# Replacements in an antibody Fv against a halobacterial PASTA domain-containing protein

Target, a PASTA domain-containing protein from Halobacteria, possibly a single domain of it: MAIPGYDSSSVAEYTLERAGATVAVVAGVVPDAFDLEKSGRDPPVDGLAAPVDLVNVEELKAVEAISIELVYDPSRLPPGASPTDVSVAVETAEGWTPLESTVDLESTTVTATLNDHPPGSTVVAGYDDSDDSDVPSA

Starting Fv: VH: QVQLVQSGAEVKKPGASVKVSCKASGYDVDDFSLHWVRQAPGQGLEWMGRILFYDGDTKYAPRLQDRVTMTRDTSTSTVYMELSSLRSEDTAVYYCAREANLGFDYWGQGTTVTVSS VL: DVVMTQSPLSLPVTLGQPASISCKSSQSVYHKNIGTYFNWFQQRPGQSPRRLIYEGSKRASGVPDRFSGSGSGTDFTLKISRVEAEDVGVYYCMQTVQDPFTFGQGTRLEIK

Computed backbone of the complex, before any changes:
Amino acid sequence: MAIPGYDSSSVAEYTLERAGATVAVVAGVVPDAFDLEKSGRDPPVDGLAAPVDLVNVEELKAVEAISIELVYDPSRLPPGASPTDVSVAVETAEGWTPLESTVDLESTTVTATLNDHPPGSTVVAGYDDSDDSDVPSA
Amino acid sequence: QVQLVQSGAEVKKPGASVKVSCKASGYDVDDFSLHWVRQAPGQGLEWMGRILFYDGDTKYAPRLQDRVTMTRDTSTSTVYMELSSLRSEDTAVYYCAREANLGFDYWGQGTTVTVSS
Amino acid sequence: DVVMTQSPLSLPVTLGQPASISCKSSQSVYHKNIGTYFNWFQQRPGQSPRRLIYEGSKRASGVPDRFSGSGSGTDFTLKISRVEAEDVGVYYCMQTVQDPFTFGQGTRLEIK
Repeated sequence: MAIPGYDSSSVAEYTLERAGATVAVVAGVVPDAFDLEKSGRDPPVDGLAAPVDLVNVEELKAVEAISIELVYDPSRLPPGASPTDVSVAVETAEGWTPLESTVDLESTTVTATLNDHPPGSTVVAGYDDSDDSDVPSA
Repeated sequence: QVQLVQSGAEVKKPGASVKVSCKASGYDVDDFSLHWVRQAPGQGLEWMGRILFYDGDTKYAPRLQDRVTMTRDTSTSTVYMELSSLRSEDTAVYYCAREANLGFDYWGQGTTVTVSS
Repeated sequence: DVVMTQSPLSLPVTLGQPASISCKSSQSVYHKNIGTYFNWFQQRPGQSPRRLIYEGSKRASGVPDRFSGSGSGTDFTLKISRVEAEDVGVYYCMQTVQDPFTFGQGTRLEIK
């Protein structure tokens, strides 16, 4: 069987079940050391699950797609918040940056799909806090 | 602007080899694979294989793997496709193409290879 | 190998009228997390192929909005809402879900 990620038409899938994370990669080079780990970083204030590290994500080459699917805890949403405002966020130098995401309310998962490397290596399911302090459910 | 510029037309006899070049410019070549696709006269498209510019890794269509070799030259941002033991049915236009978004977003202008006795 | 079957193979059309081209794959070209490994190309007479549609339905840059792609899994359709003289050529579907990448046989569009 071919090693995932060495065939540009193949999908390499990684799952960290205890953190509810599934990542799928289509890339020309996926190193053997690429994997998912629970992050030691503190979750953001508006985080809906424990953060996950994409270990060695910067070593992917010829990336065509990366899909990040995270289970979120809906009981952590603030009162009046919309579940559809949940996003995958990535940690950057500017803090936690939300990615364009799609929510599945039935499975309580949020997915971001990118056509290049993510801008950081630590991701979390978070509530999209793009407004002022009065951003309960609008 | 992405450009893929290929070498000129070739006329070969059966049993010979041909080597076609494809020079890439306008993007970071290490971030994309380059593929070769050929088209016999009046016929459809056939995928031949691909090369990763980053490390030179190759993958070839099973029908051709015994006769095709792809290489790259990092100093000139150029890939090469060599097809050996040519037959008349290898007469075709040979294209290089860049893979992006699960398909080919840019194509070279094509190189006509004619194999005749 | 994934077999891509286009229909029709020859498509005469009157200027200004719609056109529709079908492509069926022998197995699914869809991945739930990554997307659809499916493209449409146009090849005008004497030219290289040009991408029209990627990921099943997304229009490539510079492609007029009269071209649209739809479909899922194994069944895909390319539509041209109003055919223009410049649309003459051969249209190919392609899958990239597994090696070898394979194309449909092509559909030749002509003005009648």

The site combined target strands with neighbouring loops. Below, H: and L: mark the antibody's heavy and light chains, unprefixed residues belong to the target, and numbering is sequential along each chain.

At the start, CDR-H2 lay against Gly28, Val29 and Lys61, while CDR-H3 met Val26 and Glu64. CDR-L1 covered Ala24 and Val26 and hydrogen-bonded to Glu13, Ser67 and Thr113, and CDR-L3 approached Asp7.

All structures were computer models, and effects on binding were calculated from them rather than measured. Each variant was built on and compared with the template, the best design up to that point.

## H:Asparagine 101 to lysine

Lysine at this CDR-H3 position improved predicted binding, and the variant became the template. H:Asn101 had only grazed Glu64 and Asn115, whereas H:Lys101 made a backbone hydrogen bond with Glu64 and rested against Asn115. Its length and positive charge probably suited this acidic neighbourhood.

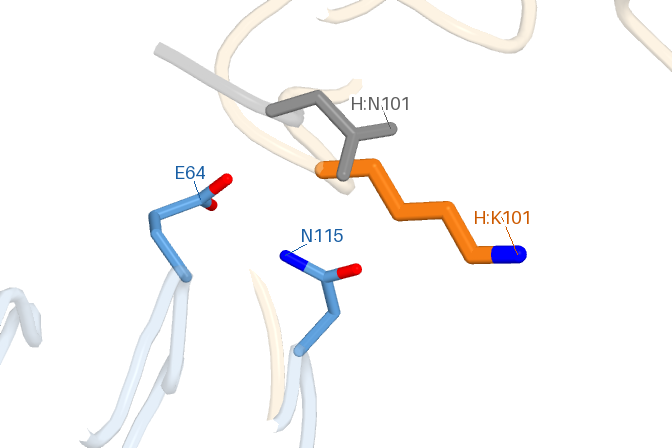
H:Asparagine 101 to lysine, with the old side chain gray, the new one orange, and target Glu64 and Asn115 blue. Each close-up shows one of several predicted models, with close polar atoms joined by dashes; some don't hold up in repeat predictions, and the text doesn't count them.

## H:Tyrosine 54 to glutamine and H:leucine 102 to histidine

Together, these replacements were predicted to destabilize the complex severely. In the template, H:Tyr54 lay against Val29 and Lys61, and H:Leu102 engaged Glu64 through packing and a backbone hydrogen bond. The variant could not be placed reliably. Lost hydrophobic packing was a plausible cause at either position.

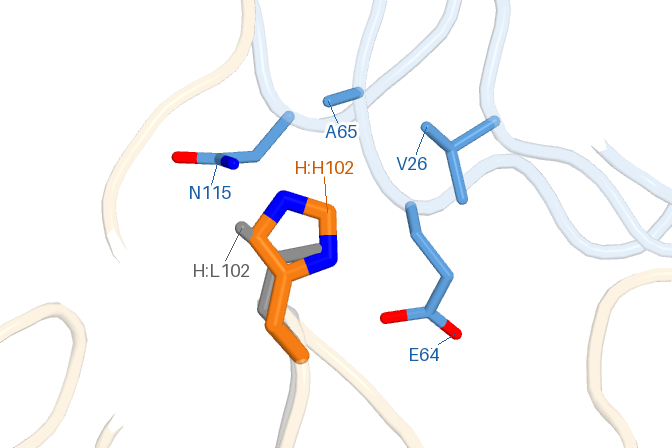
H:Leucine 102 to histidine, overlaid on the template's pose near Val26, Glu64, Ala65 and Asn115.

## H:Tyrosine 54 to aspartate and H:glutamate 99 to leucine

Predicted binding was reduced by this pair. Leucine removed a negative charge close to Glu64, while aspartate gave up the ring that covered Val29 and Lys61. No trustworthy pose emerged, and the two effects could not be separated.

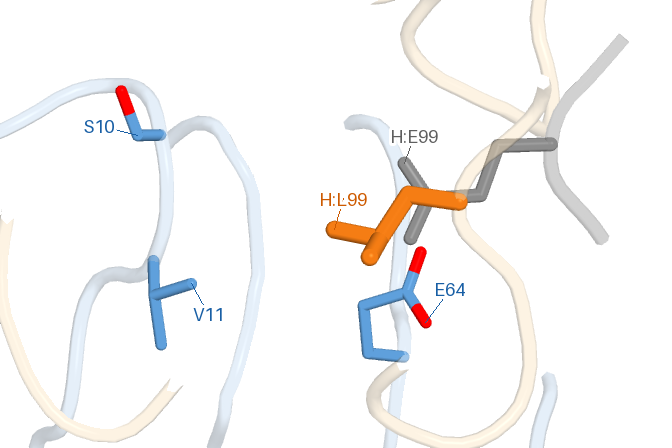
H:Glutamate 99 to leucine, with Ser10, Val11 and Glu64.

## H:Glutamate 99 to arginine

Reversing this charge alone was expected to reduce affinity. H:Glu99 sat against the like-charged Glu64, so arginine looked attractive on electrostatic grounds, yet it left the binding mode uncertain. The longer side chain may not have fitted.

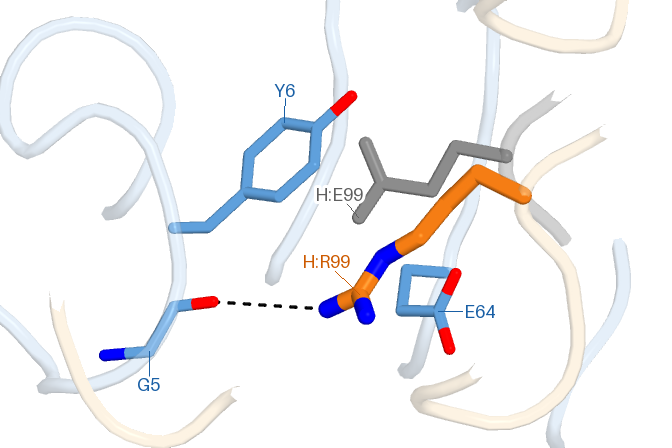
H:Glutamate 99 to arginine, with Gly5, Tyr6 and Glu64.

## H:Phenylalanine 32 to tyrosine and L:isoleucine 34 to phenylalanine

This combination sharply reduced predicted binding. H:Phe32 had only skimmed Ala62, but L:Ile34 had nestled against Ala24, Val26 and Ala65. An aromatic ring may have been too bulky for that nonpolar patch, although the accompanying replacement and the lack of a dependable pose left this unproven.

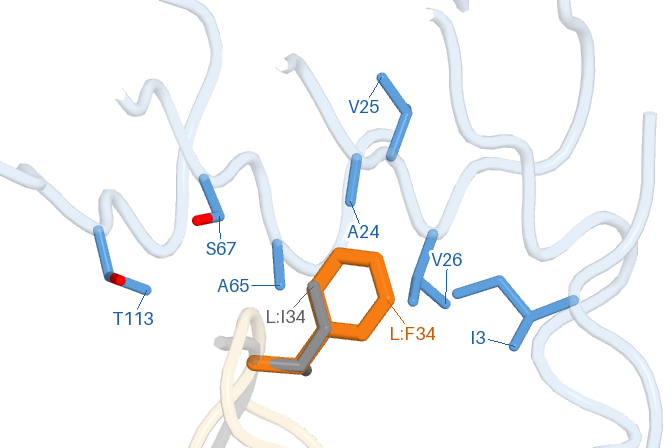
L:Isoleucine 34 to phenylalanine, with target residues including Ala24, Val26 and Ala65.

## L:Isoleucine 34 to phenylalanine and L:aspartate 99 to phenylalanine

The two phenylalanines were predicted to destabilize the complex greatly. L:Asp99 had made only marginal contact with Asp7, and the variant again had no convincing orientation. Suspicion fell on L:Phe34, shared with the preceding variant, though it was never tried alone.

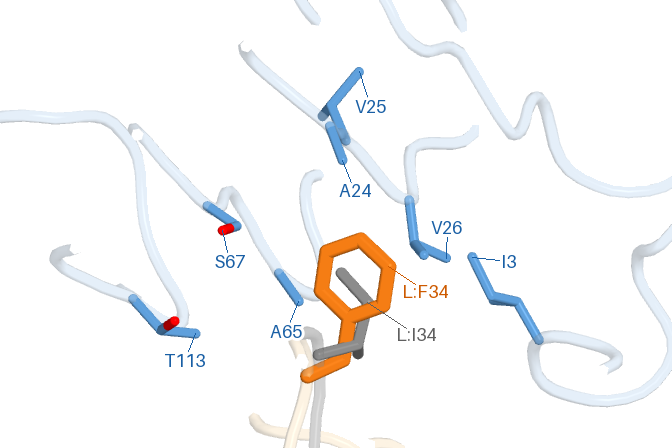
L:Isoleucine 34 to phenylalanine, shown near Ala24, Val26, Ala65 and Ser67.

## L:Lysine 32 to asparagine

With asparagine here in CDR-L1, predicted binding was reduced. L:Lys32 had just reached Glu69, while L:Asn32 kept no consistent contact with the target. Even a loosely held lysine may have supplied useful attraction to an acidic surface.

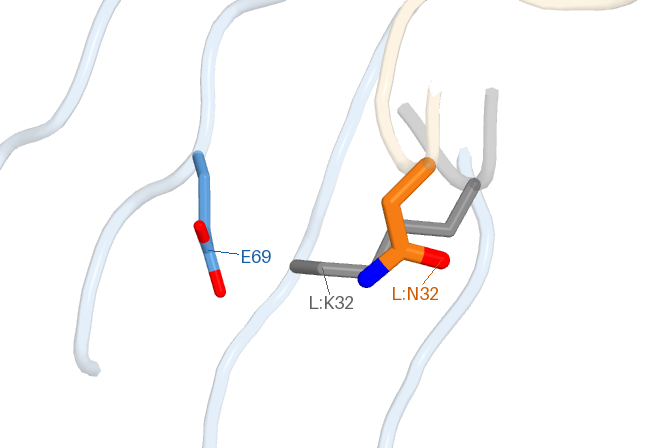
L:Lysine 32 to asparagine, with Glu69.

## L:Asparagine 33 to arginine

This replacement was expected to enhance affinity substantially and was carried into the template. L:Arg33 kept the asparagine's backbone hydrogen bond with Ser67, added salt bridges to Glu13 and Glu69, and lay across Thr22 and Ala24. Arginine seemed well matched to these strands, offering an aliphatic stem for packing and a charged tip for the carboxylates.

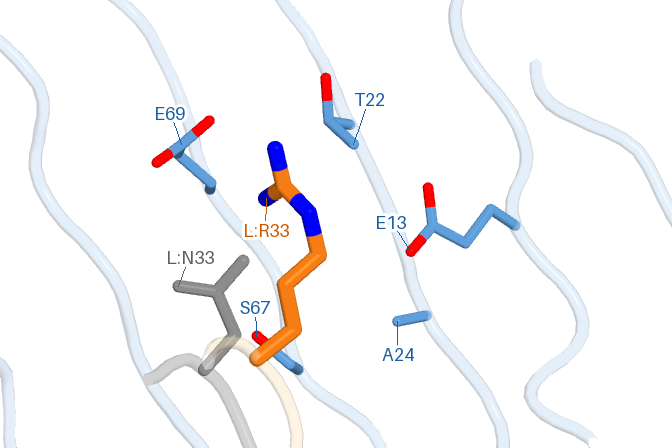
L:Asparagine 33 to arginine, with Glu13, Thr22, Ala24, Ser67 and Glu69.

## H:Arginine 50 to tyrosine

Predicted binding was essentially unchanged by tyrosine here in CDR-H2, and the template kept arginine. Both side chains leaned on Tyr6. Elsewhere, H:Ser33 gained a hydrogen bond to Tyr6 and L:His31 came against Ser8, but the added contacts brought no evident advantage.

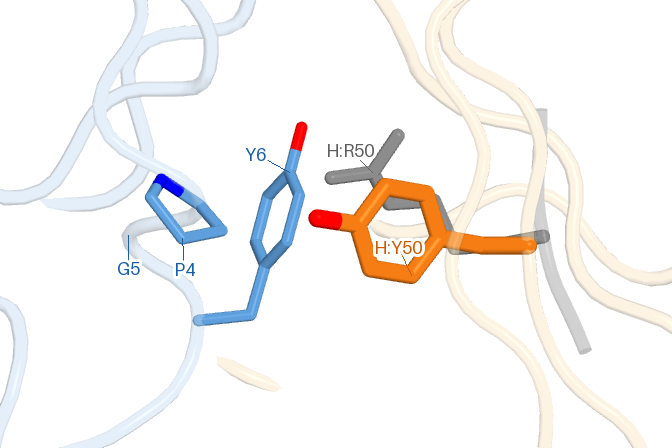
H:Arginine 50 to tyrosine, with Pro4, Gly5 and Tyr6.

## L:Isoleucine 34 to threonine

Threonine was predicted to destabilize the complex markedly. L:Ile34 had by now spanned Val11, Ala24, Val26 and Ala65; L:Thr34 reached only Val26 and Ala65, and the antibody shifted on the target. Since both side chains branch at the beta carbon, the difference probably lay in threonine's smaller size and polar hydroxyl.

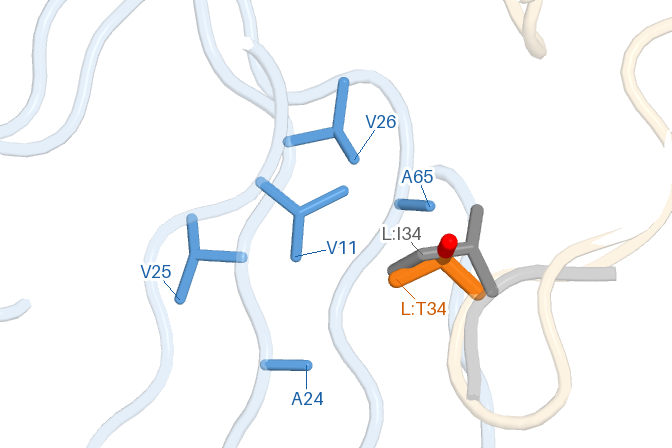
L:Isoleucine 34 to threonine, near Val11, Ala24, Val26 and Ala65.

## H:Glutamate 99 to histidine

Histidine greatly reduced predicted binding. It relieved the like-charge pairing and hydrogen-bonded to Glu64, but the glutamate's hydrogen bond and packing with Tyr6 disappeared, and L:Ile34 lost contact with Val11. Those losses apparently outweighed any electrostatic relief.

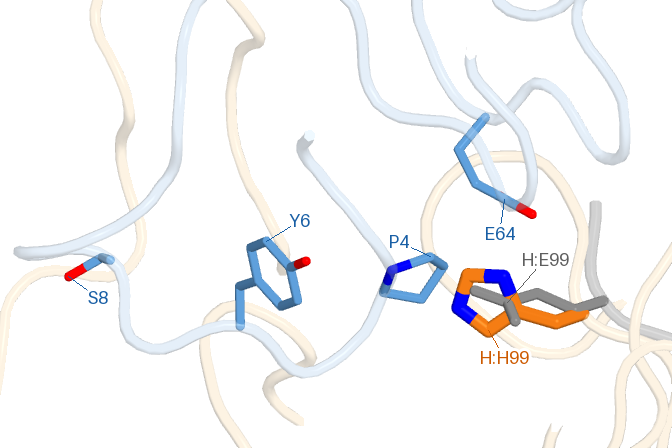
H:Glutamate 99 to histidine, with Pro4, Tyr6, Ser8 and Glu64.

## H:Leucine 102 to isoleucine

This exchange of isomers was expected to reduce affinity. Both the packing and the backbone hydrogen bond with Glu64 persisted, so the contacts did not explain the result. Branching closer to the backbone may have suited CDR-H3 less well.

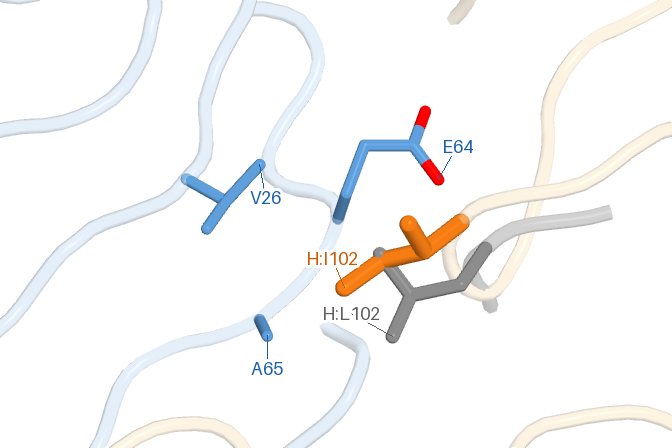
H:Leucine 102 to isoleucine, with Val26, Glu64 and Ala65.

## H:Phenylalanine 32 to histidine and L:valine 97 to arginine

The pair was predicted to stabilize the complex, and both replacements entered the template. H:His32, like the phenylalanine, only brushed Ala62. In CDR-L3, a hydrogen bond between the backbones of L:Val97 and Ser9 gave way to one from L:Arg97 to the Ser9 backbone. Extra positive charge may have helped against this acidic target, but neither replacement could be credited separately.

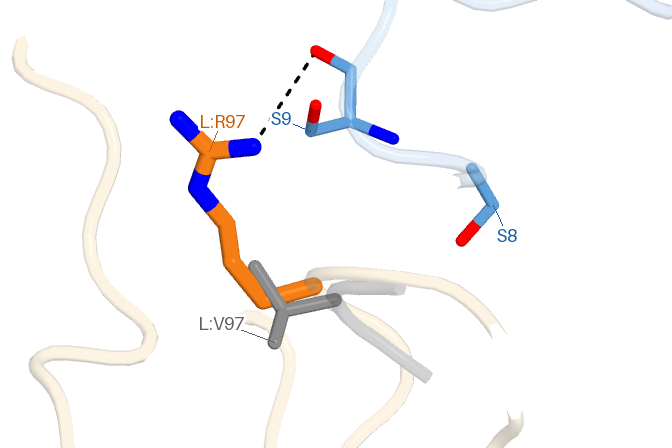
L:Valine 97 to arginine, with Ser8 and Ser9.

## H:Lysine 101 to serine and L:isoleucine 34 to histidine

Predicted binding was strongly reduced in this variant. It removed the lysine side chain that lay along Asn115 and put a polar ring where isoleucine had covered Val11, Ala24, Val26 and Ala65. Either could have been costly, and the modelled arrangement was too uncertain to say more.

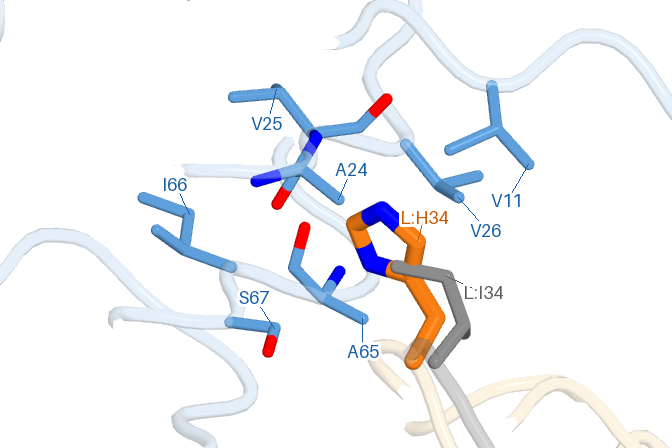
L:Isoleucine 34 to histidine, overlaid on the template's pose near Val11, Ala24, Val26 and Ala65.

## L:Arginine 33 to glutamate

This charge reversal was predicted to destabilize the complex. L:Glu33 retained the Ala24 contact and the backbone hydrogen bond with Ser67, but lost the Thr22 packing and the Glu69 salt bridge, and brought a negative charge close to Glu13. That supported an electrostatic role for the arginine.

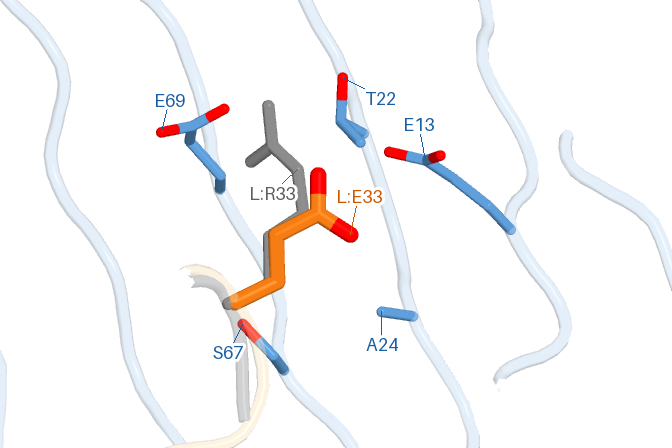
L:Arginine 33 to glutamate, with Glu13, Thr22, Ala24, Ser67 and Glu69.

## L:Aspartate 99 to isoleucine

Isoleucine left predicted binding about the same and was not retained. L:Asp99 had lightly touched Tyr6, Asp7 and Ser8, whereas L:Ile99 settled against Asp7. L:Tyr37 also gained packing with Ser8 and a hydrogen bond to its backbone. Why these additions made so little difference was unclear.

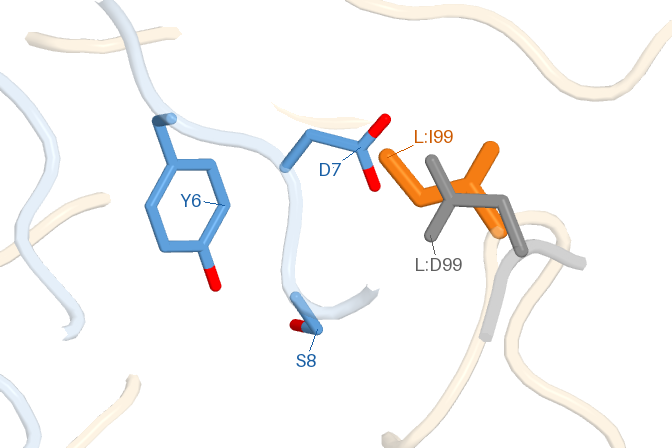
L:Aspartate 99 to isoleucine, with Tyr6, Asp7 and Ser8.

## The retained replacements and what the predictions favored

The best design combined H:asparagine 101 to lysine, L:asparagine 33 to arginine, H:phenylalanine 32 to histidine and L:valine 97 to arginine. Its predicted binding was greatly improved over the start, and its interface was modelled with confidence.

Final Fv: VH: QVQLVQSGAEVKKPGASVKVSCKASGYDVDDHSLHWVRQAPGQGLEWMGRILFYDGDTKYAPRLQDRVTMTRDTSTSTVYMELSSLRSEDTAVYYCAREAKLGFDYWGQGTTVTVSS VL: DVVMTQSPLSLPVTLGQPASISCKSSQSVYHKRIGTYFNWFQQRPGQSPRRLIYEGSKRASGVPDRFSGSGSGTDFTLKISRVEAEDVGVYYCMQTRQDPFTFGQGTRLEIK

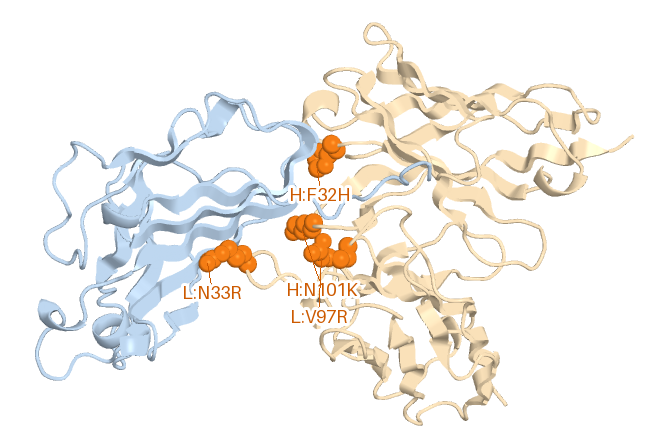
The whole final complex, with the target pale blue, the antibody pale orange and the side chains that differ from the start as orange spheres.

The predictions favored a binder that paired closely fitted hydrophobic packing with well-placed positive charge. CDR-L1 showed this most clearly: isoleucine at L:34 suited the patch of Val11, Ala24, Val26 and Ala65, arginine at L:33 reached Glu69, and lysine at L:32 was preferred to asparagine.

In CDR-H3, the models favored lysine at H:101 and leucine at H:102, both making backbone hydrogen bonds with Glu64. They also preferred glutamate at H:99 to every alternative tried, despite its nearness to that acid. The aromatic H:Tyr54 over Val29 and Lys61 appeared worth keeping, as did L:Arg97 beside Ser9 together with H:His32, though the evidence for these came only from paired replacements. H:50 and L:99 each tolerated a quite different side chain.

The predictions argued against polar and probably aromatic side chains at L:34, a negative charge at L:33, beta branching at H:102, and choosing a residue for H:99 on charge alone.